# Reading a nanobody interface with a DUF6894 domain

A phenylalanine on one of the target's strands lies within reach of the nanobody's CDR1, CDR2 and framework at once. Beside it runs a helix bearing leucines, valine and alanine. The target is a DUF6894 domain-containing protein from Rhizobium sp. BK313, and the sequence may cover just one domain.

Target: MARYFFHIRNTGACEKDDEGFELPGIEAVKNLRMAVRKLVMHMATHGEPIVGLSFEVADEKGDIVLVLPFESFLD

Starting nanobody: QVQLAETGGGLVQPGGARTLSCAASESISGFVIMGWYRQAPGKPRELVAEIFSNRVAMYGDSLKGRFTISRDNAANTVNLQMNNLAPEDTALYYCNALQALDDGSPGYWGQGTQVTVSS

Computed backbone of the complex, before any changes:
């Protein structure tokens, strides 16, 4: 188990996740792509803004281990 | 094994409000996605709300604005504020939690709490 922080980038601003989530490891983080895709498709069908939004996932050292740009799921 | 306990159901007048609460037997810091679903008699279970991380929520059709999901990690709860309730909102409301999609976990469901809106 390791703690990962799901920061939200909105254009230039970054909203930090100070609490984090305890997950089995980086592969569990990567598999959240399907849940993020579901979320993004829902936002798109409801006219919510997507451009400029991303999850920036950091480890406990603060290193970014995964970036999930919301618009990348619109293909 | 995680157990989810829903509270806050009951009988409510049309136009009324309710807050449902879902308490987890373990820390919700292990669940990136938590949510609420509902099932009325004779109908399929439907999405009410899901909250991804602590920030981004999605709602079932036409529920945004009336229903608000929130996550309180300090209280170890996920809450559903329901406003302007109508008889159509009568259903058994279930809490749901997901750790990670590929760890083999099917997710966790509560037993449900009944909300009944009188006509």
């Amino acid at each position: 188990m390791a703690r990962y922080f799901f920061h939200i980038r909105n254009t230039g601003a970054c909203e930090k996740d100070d609490e984090g989530f305890e997950l089995p490891g980086i592969e569990a983080v990567k598999n959240l792509r399907m849940a993020v895709r579901k979320l993004v498709m829902h936002m798109a069908t409801h006219g919510e803004p997507i451009v400029g939004l991303s999850f920036e996932v950091a480890d406990e050292k603060g290193d970014i281990v995964l970036v999930l740009p919301f618009e990348s799921f619109l293909d | 094994q995680v157990q989810l306990a829903e509270t806050g159901g009951g009988l409510v007048q049309p136009g009324g409000a309710r807050t449902l609460s879902c308490a987890a037997s373990e820390s919700i810091s292990g669940f990136v996605i938590m949510g609420w679903y509902r099932q009325a008699p004779g109908k399929p279970r439907e999405l009410v709300a899901e909250i991804f991380s602590n920030r981004v929520a999605m709602y079932g059709d036409s529920l945004k604005g009336r229903f608000t999901i929130s996550r309180d990690n300090a209280a170890n709860t996920v809450n559903l504020q329901m406003n302007n309730l109508a008889p159509e909102d009568t259903a058994l409301y279930y809490c749901n939690a997901l750790q990670a999609l590929d760890d083999g976990s099917p997710g966790y469901w509560g037993q449900g709490t009944q909300v009944t809106v009188s006509s």

None of these binders has been made or tested; structures and binding effects alike are computed. Numbering is sequential along each chain, with no antibody scheme. Every mutation is in the binder, and each mutant is built from and compared with the incumbent, the best design so far.

## CDR1 and CDR3 along the strand and helix

In CDR1, F31 grazes target F21, while V32 nestles against target F21, L23 and L32. What do F31S and V32I do to affinity?

Prediction: They lower it. No reliable binding pose emerges. The valine's niche may be too tight for isoleucine, or the loop may need its aromatic ring.

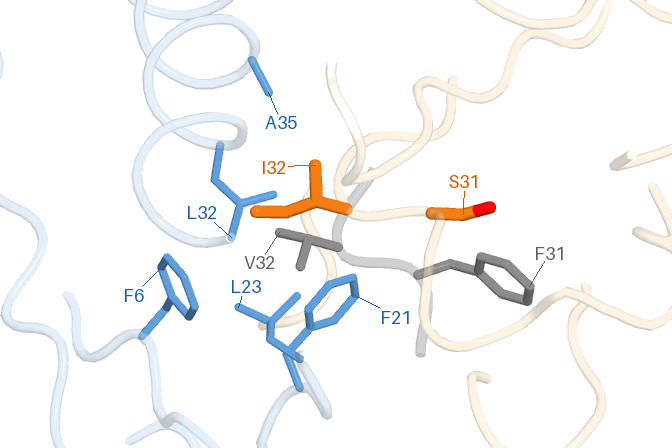
V32I and F31S near target F21, L23 and L32, with old side chains gray, new ones orange and target residues blue. Throughout, dashed lines are the polar contacts of just the one model drawn; the text follows the consensus of the predictions, so the two can differ.

CDR1's I33 rests on target A35, and CDR3's A100 brushes target A28. Do I33L and A100L favour or disfavour binding?

Prediction: They do neither. L33 still meets A35, and L100 reaches target N31 and L32. Binder F52 loses target L39 and binder R71 loses target F21, so gains and losses may cancel.

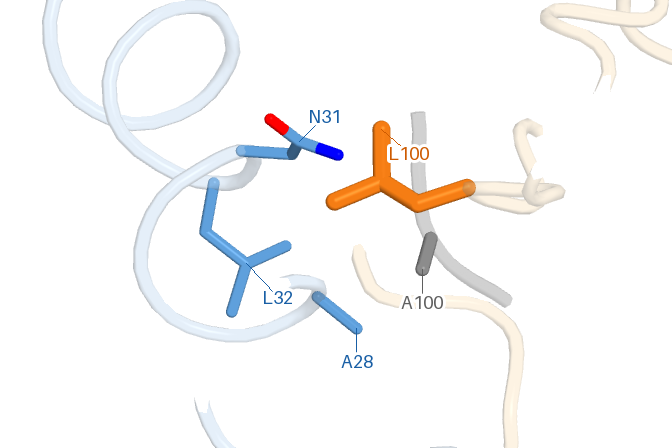
A100L beside target A28, N31 and L32.

Near A100 and its light touch on target A28, D102 skims target N31. How do A100G and D102E alter recognition?

Prediction: Recognition is essentially unchanged. Both new residues only graze N31, suggesting that these side chains contribute little.

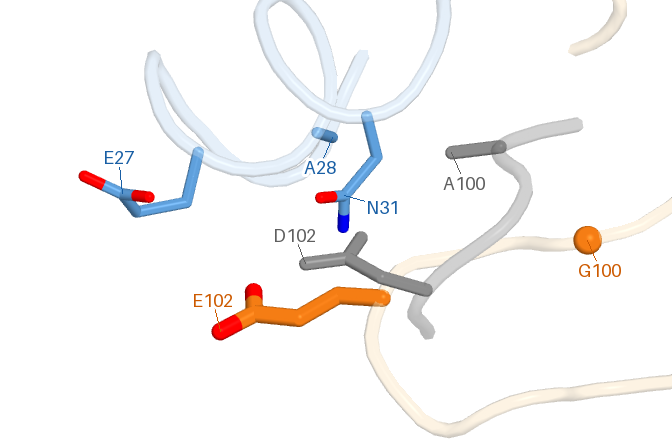
D102E and A100G near target E27, A28 and N31.

G30 in CDR1 lies lightly against target E22 and L23, and the backbone of CDR2's Y59 hydrogen-bonds to target H42. Up, down or flat: where do G30S and Y59A take binding?

Prediction: Flat. S30 finds no lasting partner, and A59 merely brushes target H46. The bond to H42 appears dispensable.

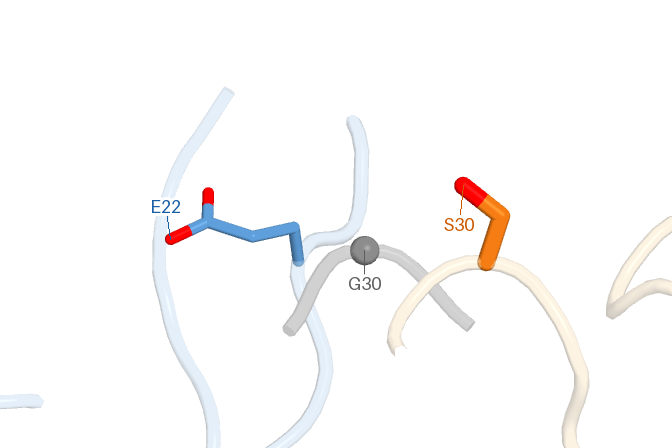
G30S beside target E22.

## CDR2 and the flanking loops

CDR2's F52 sits among target A35, V36, L39 and F55, while G30 skims target E22 and L23. Do G30A and F52D leave binding unchanged?

Prediction: No, binding falls sharply. The mutant has no dependable pose. Burying aspartate's charge among greasy side chains is the likely cost, though G30A may contribute.

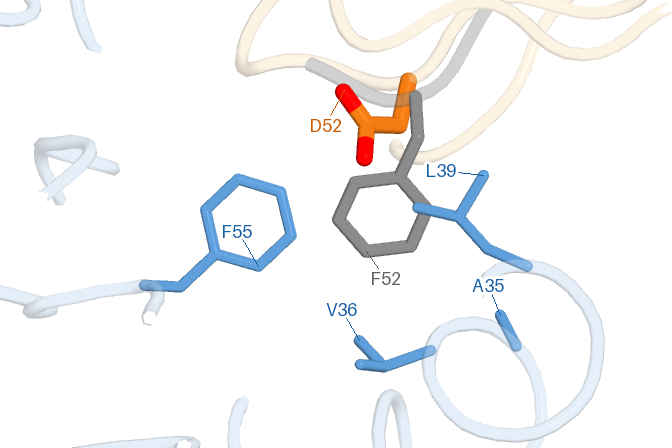
F52D, laid onto the incumbent's pose, with target A35, V36, L39 and F55.

Take F52 in that same hydrophobic patch, and Y59 with its backbone bond to target H42. What do F52Y and Y59H do to affinity?

Prediction: They leave it about the same. Y52 keeps target L39 and F55, while H59 just reaches target E48. Preserving the aromatic ring probably preserves enough packing.

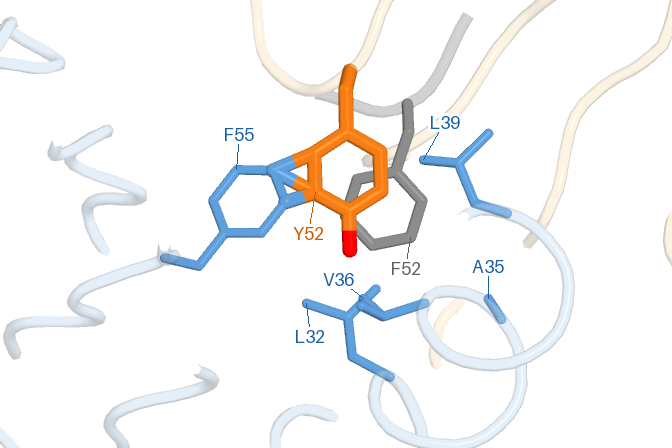
F52Y among target L32, A35, V36, L39 and F55.

G30 has only glancing contact with target E22 and L23, as A100 does with target A28. Do G30R and A100L favour or disfavour binding?

Prediction: They disfavour it. No trustworthy pose is found. Since A100L was tolerated alongside I33L, suspicion falls on arginine, which may be too bulky where serine fitted.

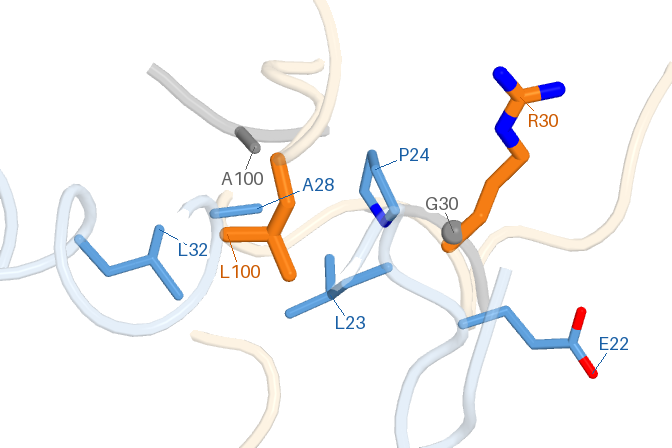
A100L and G30R, laid onto the incumbent's pose, near target E22, L23, A28 and L32.

CDR2's R55 lies against target I8, forms a salt bridge with target E15 and hydrogen-bonds to the backbone of target K16. F52 covers the hydrophobic patch around target L39. How do F52L and R55K alter recognition?

Prediction: Recognition worsens greatly. The complex has no convincing arrangement. Leucine keeps the greasiness and lysine the charge, but the flat ring or arginine's spread of hydrogen-bond donors may be what matters.

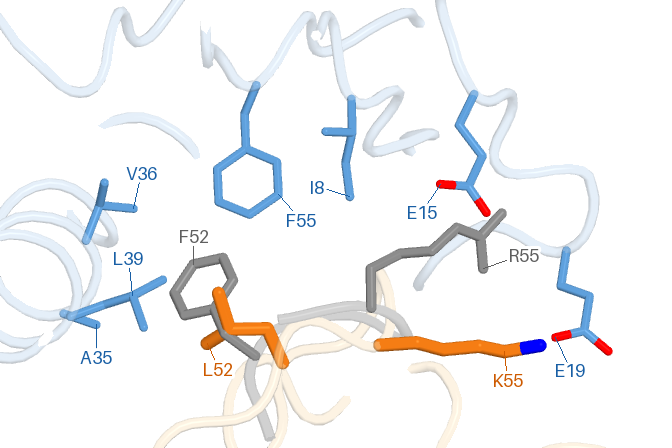
F52L and R55K, laid onto the incumbent's pose, with target I8, E15, L39 and F55.

## Around the target's F21 strand

V32 occupies the niche of target F21, L23 and L32, and CDR2's E50 pairs with target K38. Up, down or flat for V32R with E50D?

Prediction: Down, by a wide margin. No credible pose remains. A long, charged arginine probably cannot fit this niche, and the shorter aspartate may also miss K38.

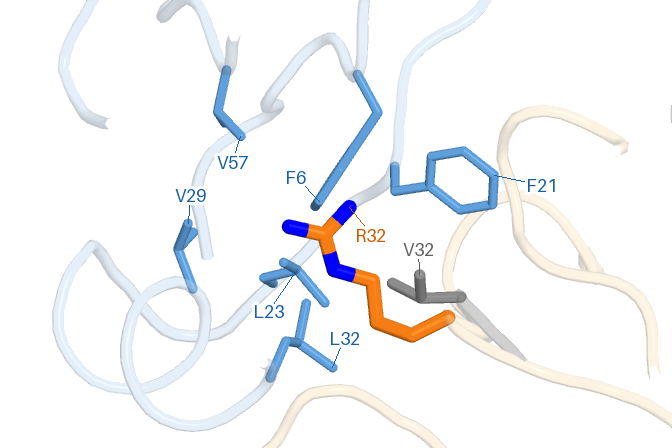
V32R, laid onto the incumbent's pose, among target F6, F21, L23 and L32.

Besides V32 in its niche, CDR2 has V56 resting on target L39 and F55. Do V32M and V56E leave binding unchanged?

Prediction: No, binding drops steeply. Again the pose is unresolved. Glutamate brings charge to a nonpolar surface, and methionine may overfill the niche. Every larger residue tried at 32 accompanies a loss, though always with a second mutation.

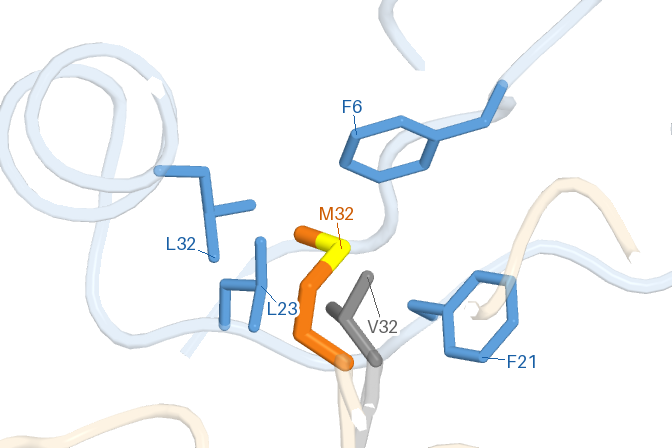
V32M, laid onto the incumbent's pose, among target F6, F21, L23 and L32.

CDR1's S29 forms a backbone-to-backbone hydrogen bond with target E22, and D102 grazes target N31. What do S29T and D102T do to affinity?

Prediction: They lower it greatly. The mutant cannot be placed with confidence. Branched threonine might distort either loop, but the contacts do not explain so large a loss.

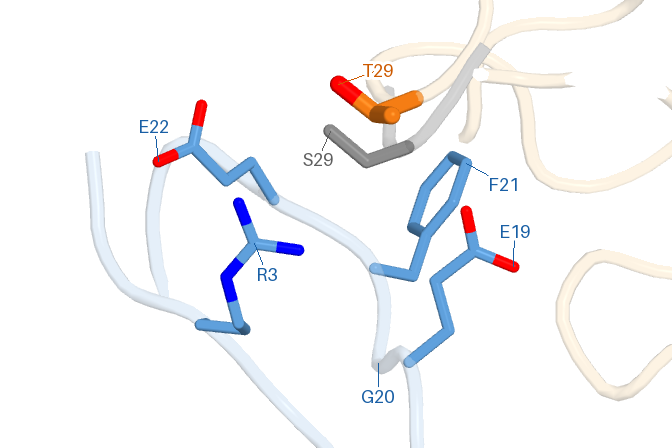
S29T near target E19, G20, F21 and E22.

## CDR3 and the hydrophobic face

In CDR3, L101 leans on target M34 and A35, while G107 has no persistent partner on the target. Do L101G and G107N favour or disfavour binding?

Prediction: They favour it, and this mutant becomes the incumbent. The backbones of G101 and D102 now hydrogen-bond to target N31, and A100 settles against target L32. N107 stays clear of the target. Glycine plausibly lets the loop approach the helix, although the two mutations are not separated.

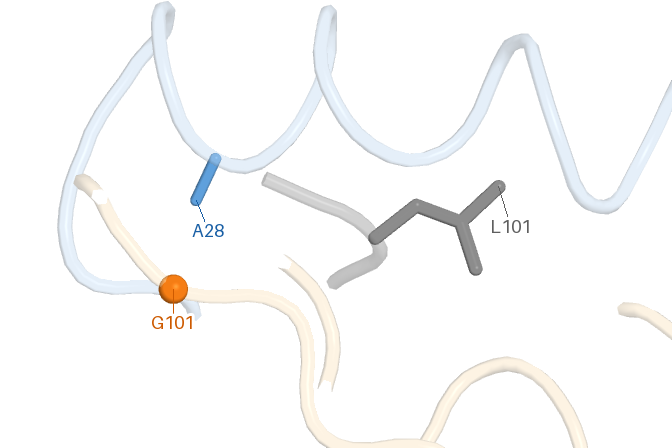
L101G near target A28, with the earlier binder laid onto the new pose.

CDR2's S53 touches target F21, and CDR3's P106 makes no regular contact with the target. How do S53T and P106Y alter recognition?

Prediction: Recognition improves greatly, and both mutations join the incumbent. T53 meets target F6, F21 and F55, though binder V56 loses F55. Threonine's extra methyl may fill a gap among those rings. Y106 does not engage the target but could help by shaping its loop.

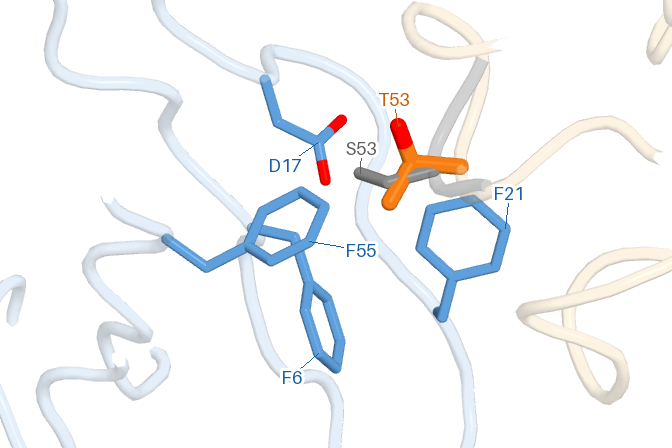
S53T among target F6, D17, F21 and F55.

Back in CDR1, F31 brushes target F21 and I33 rests on target A35. Up, down or flat for F31M with I33M?

Prediction: Down. M31 still grazes F21, and M33 extends to target K38. However, binder S29 loses its bond to target E22, and binder V32 loses target F6 and L23, suggesting that CDR1 has shifted.

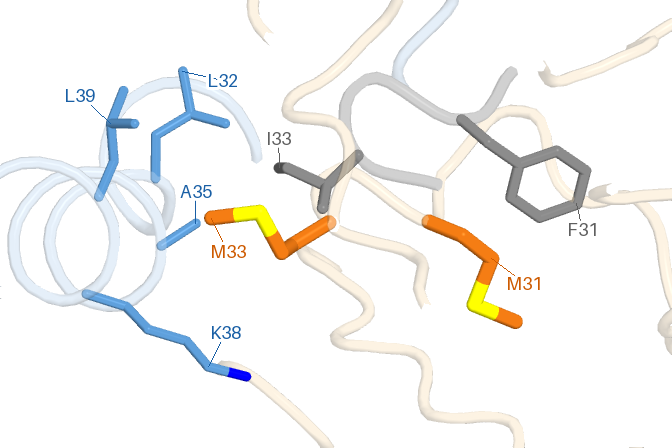
I33M and F31M, with target L32, A35, K38 and L39.

G30 skims target E22 and L23, and I33 still sits on target A35. Do G30S and I33M leave binding unchanged?

Prediction: Yes, about unchanged, so the incumbent stays. S30 brushes E22 and M33 keeps A35. Tolerance of I33M here points to F31M in the previous loss; the ring may support CDR1 despite scarcely meeting the target.

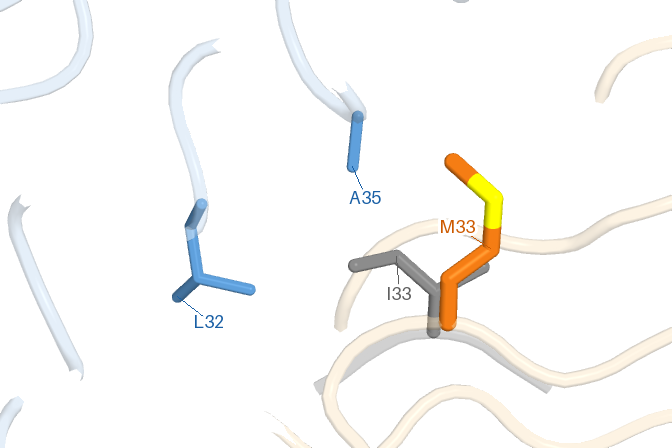
I33M beside target L32 and A35.

F52 now lies against target A35 and L39, and CDR3's L98 lightly touches target L32 and A35. What do F52L and L98H do to affinity?

Prediction: They lower it sharply. L52 meets target L39 and F55, and H98 meets A35, but binder V32 and T53 both lose target F6. Both mutants carrying F52L fare poorly, which suggests a need for the ring, although polar histidine may share the blame.

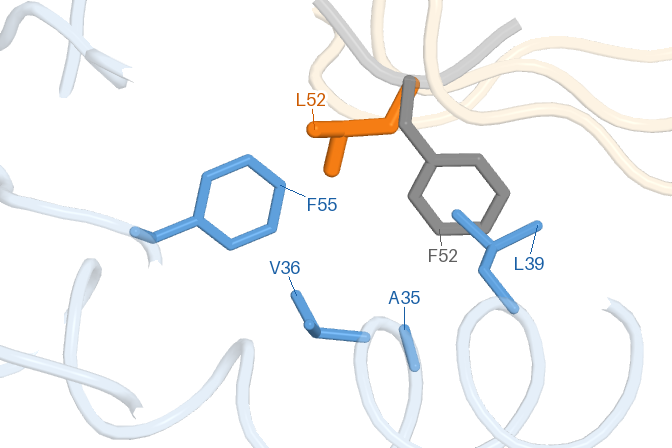
F52L among target A35, V36, L39 and F55.

## The whole interface

The best design carries S53T, L101G, P106Y and G107N. It is predicted to bind far better than the start, with moderate confidence in its modelled interface.

Final nanobody: QVQLAETGGGLVQPGGARTLSCAASESISGFVIMGWYRQAPGKPRELVAEIFTNRVAMYGDSLKGRFTISRDNAANTVNLQMNNLAPEDTALYYCNALQAGDDGSYNYWGQGTQVTVSS

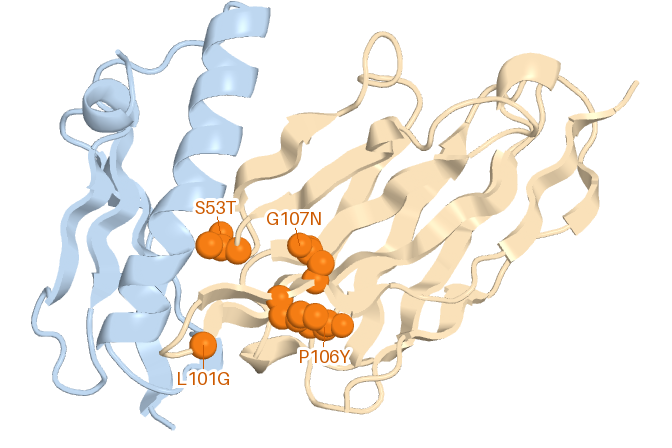
The final complex, with the target pale blue, the binder pale orange and side chains that differ from the start as orange spheres.

What does this target want? The predictions favour a closely fitted hydrophobic centre: compact valine at binder position 32, an aromatic ring at 52, threonine at 53 and nonpolar valine at 56. Together these cover target F6, F21, L23, L32, A35, L39 and F55. They also favour keeping F31 and a small residue at 30, while position 33 accepts several aliphatic side chains.

Around that centre, the favoured design hydrogen-bonds through binder S29 to target E22, N54 and N73 to target E19, and R55 to target K16. Glycine at 101 appears to let CDR3's backbone reach target N31. Y106 and N107 belong with these gains, though their own contributions are unknown.

The predictions argue against charge at 32, 52 or 56, extra bulk at 32, arginine at 30 and leucine at 52, with the caution that each was seen alongside another mutation.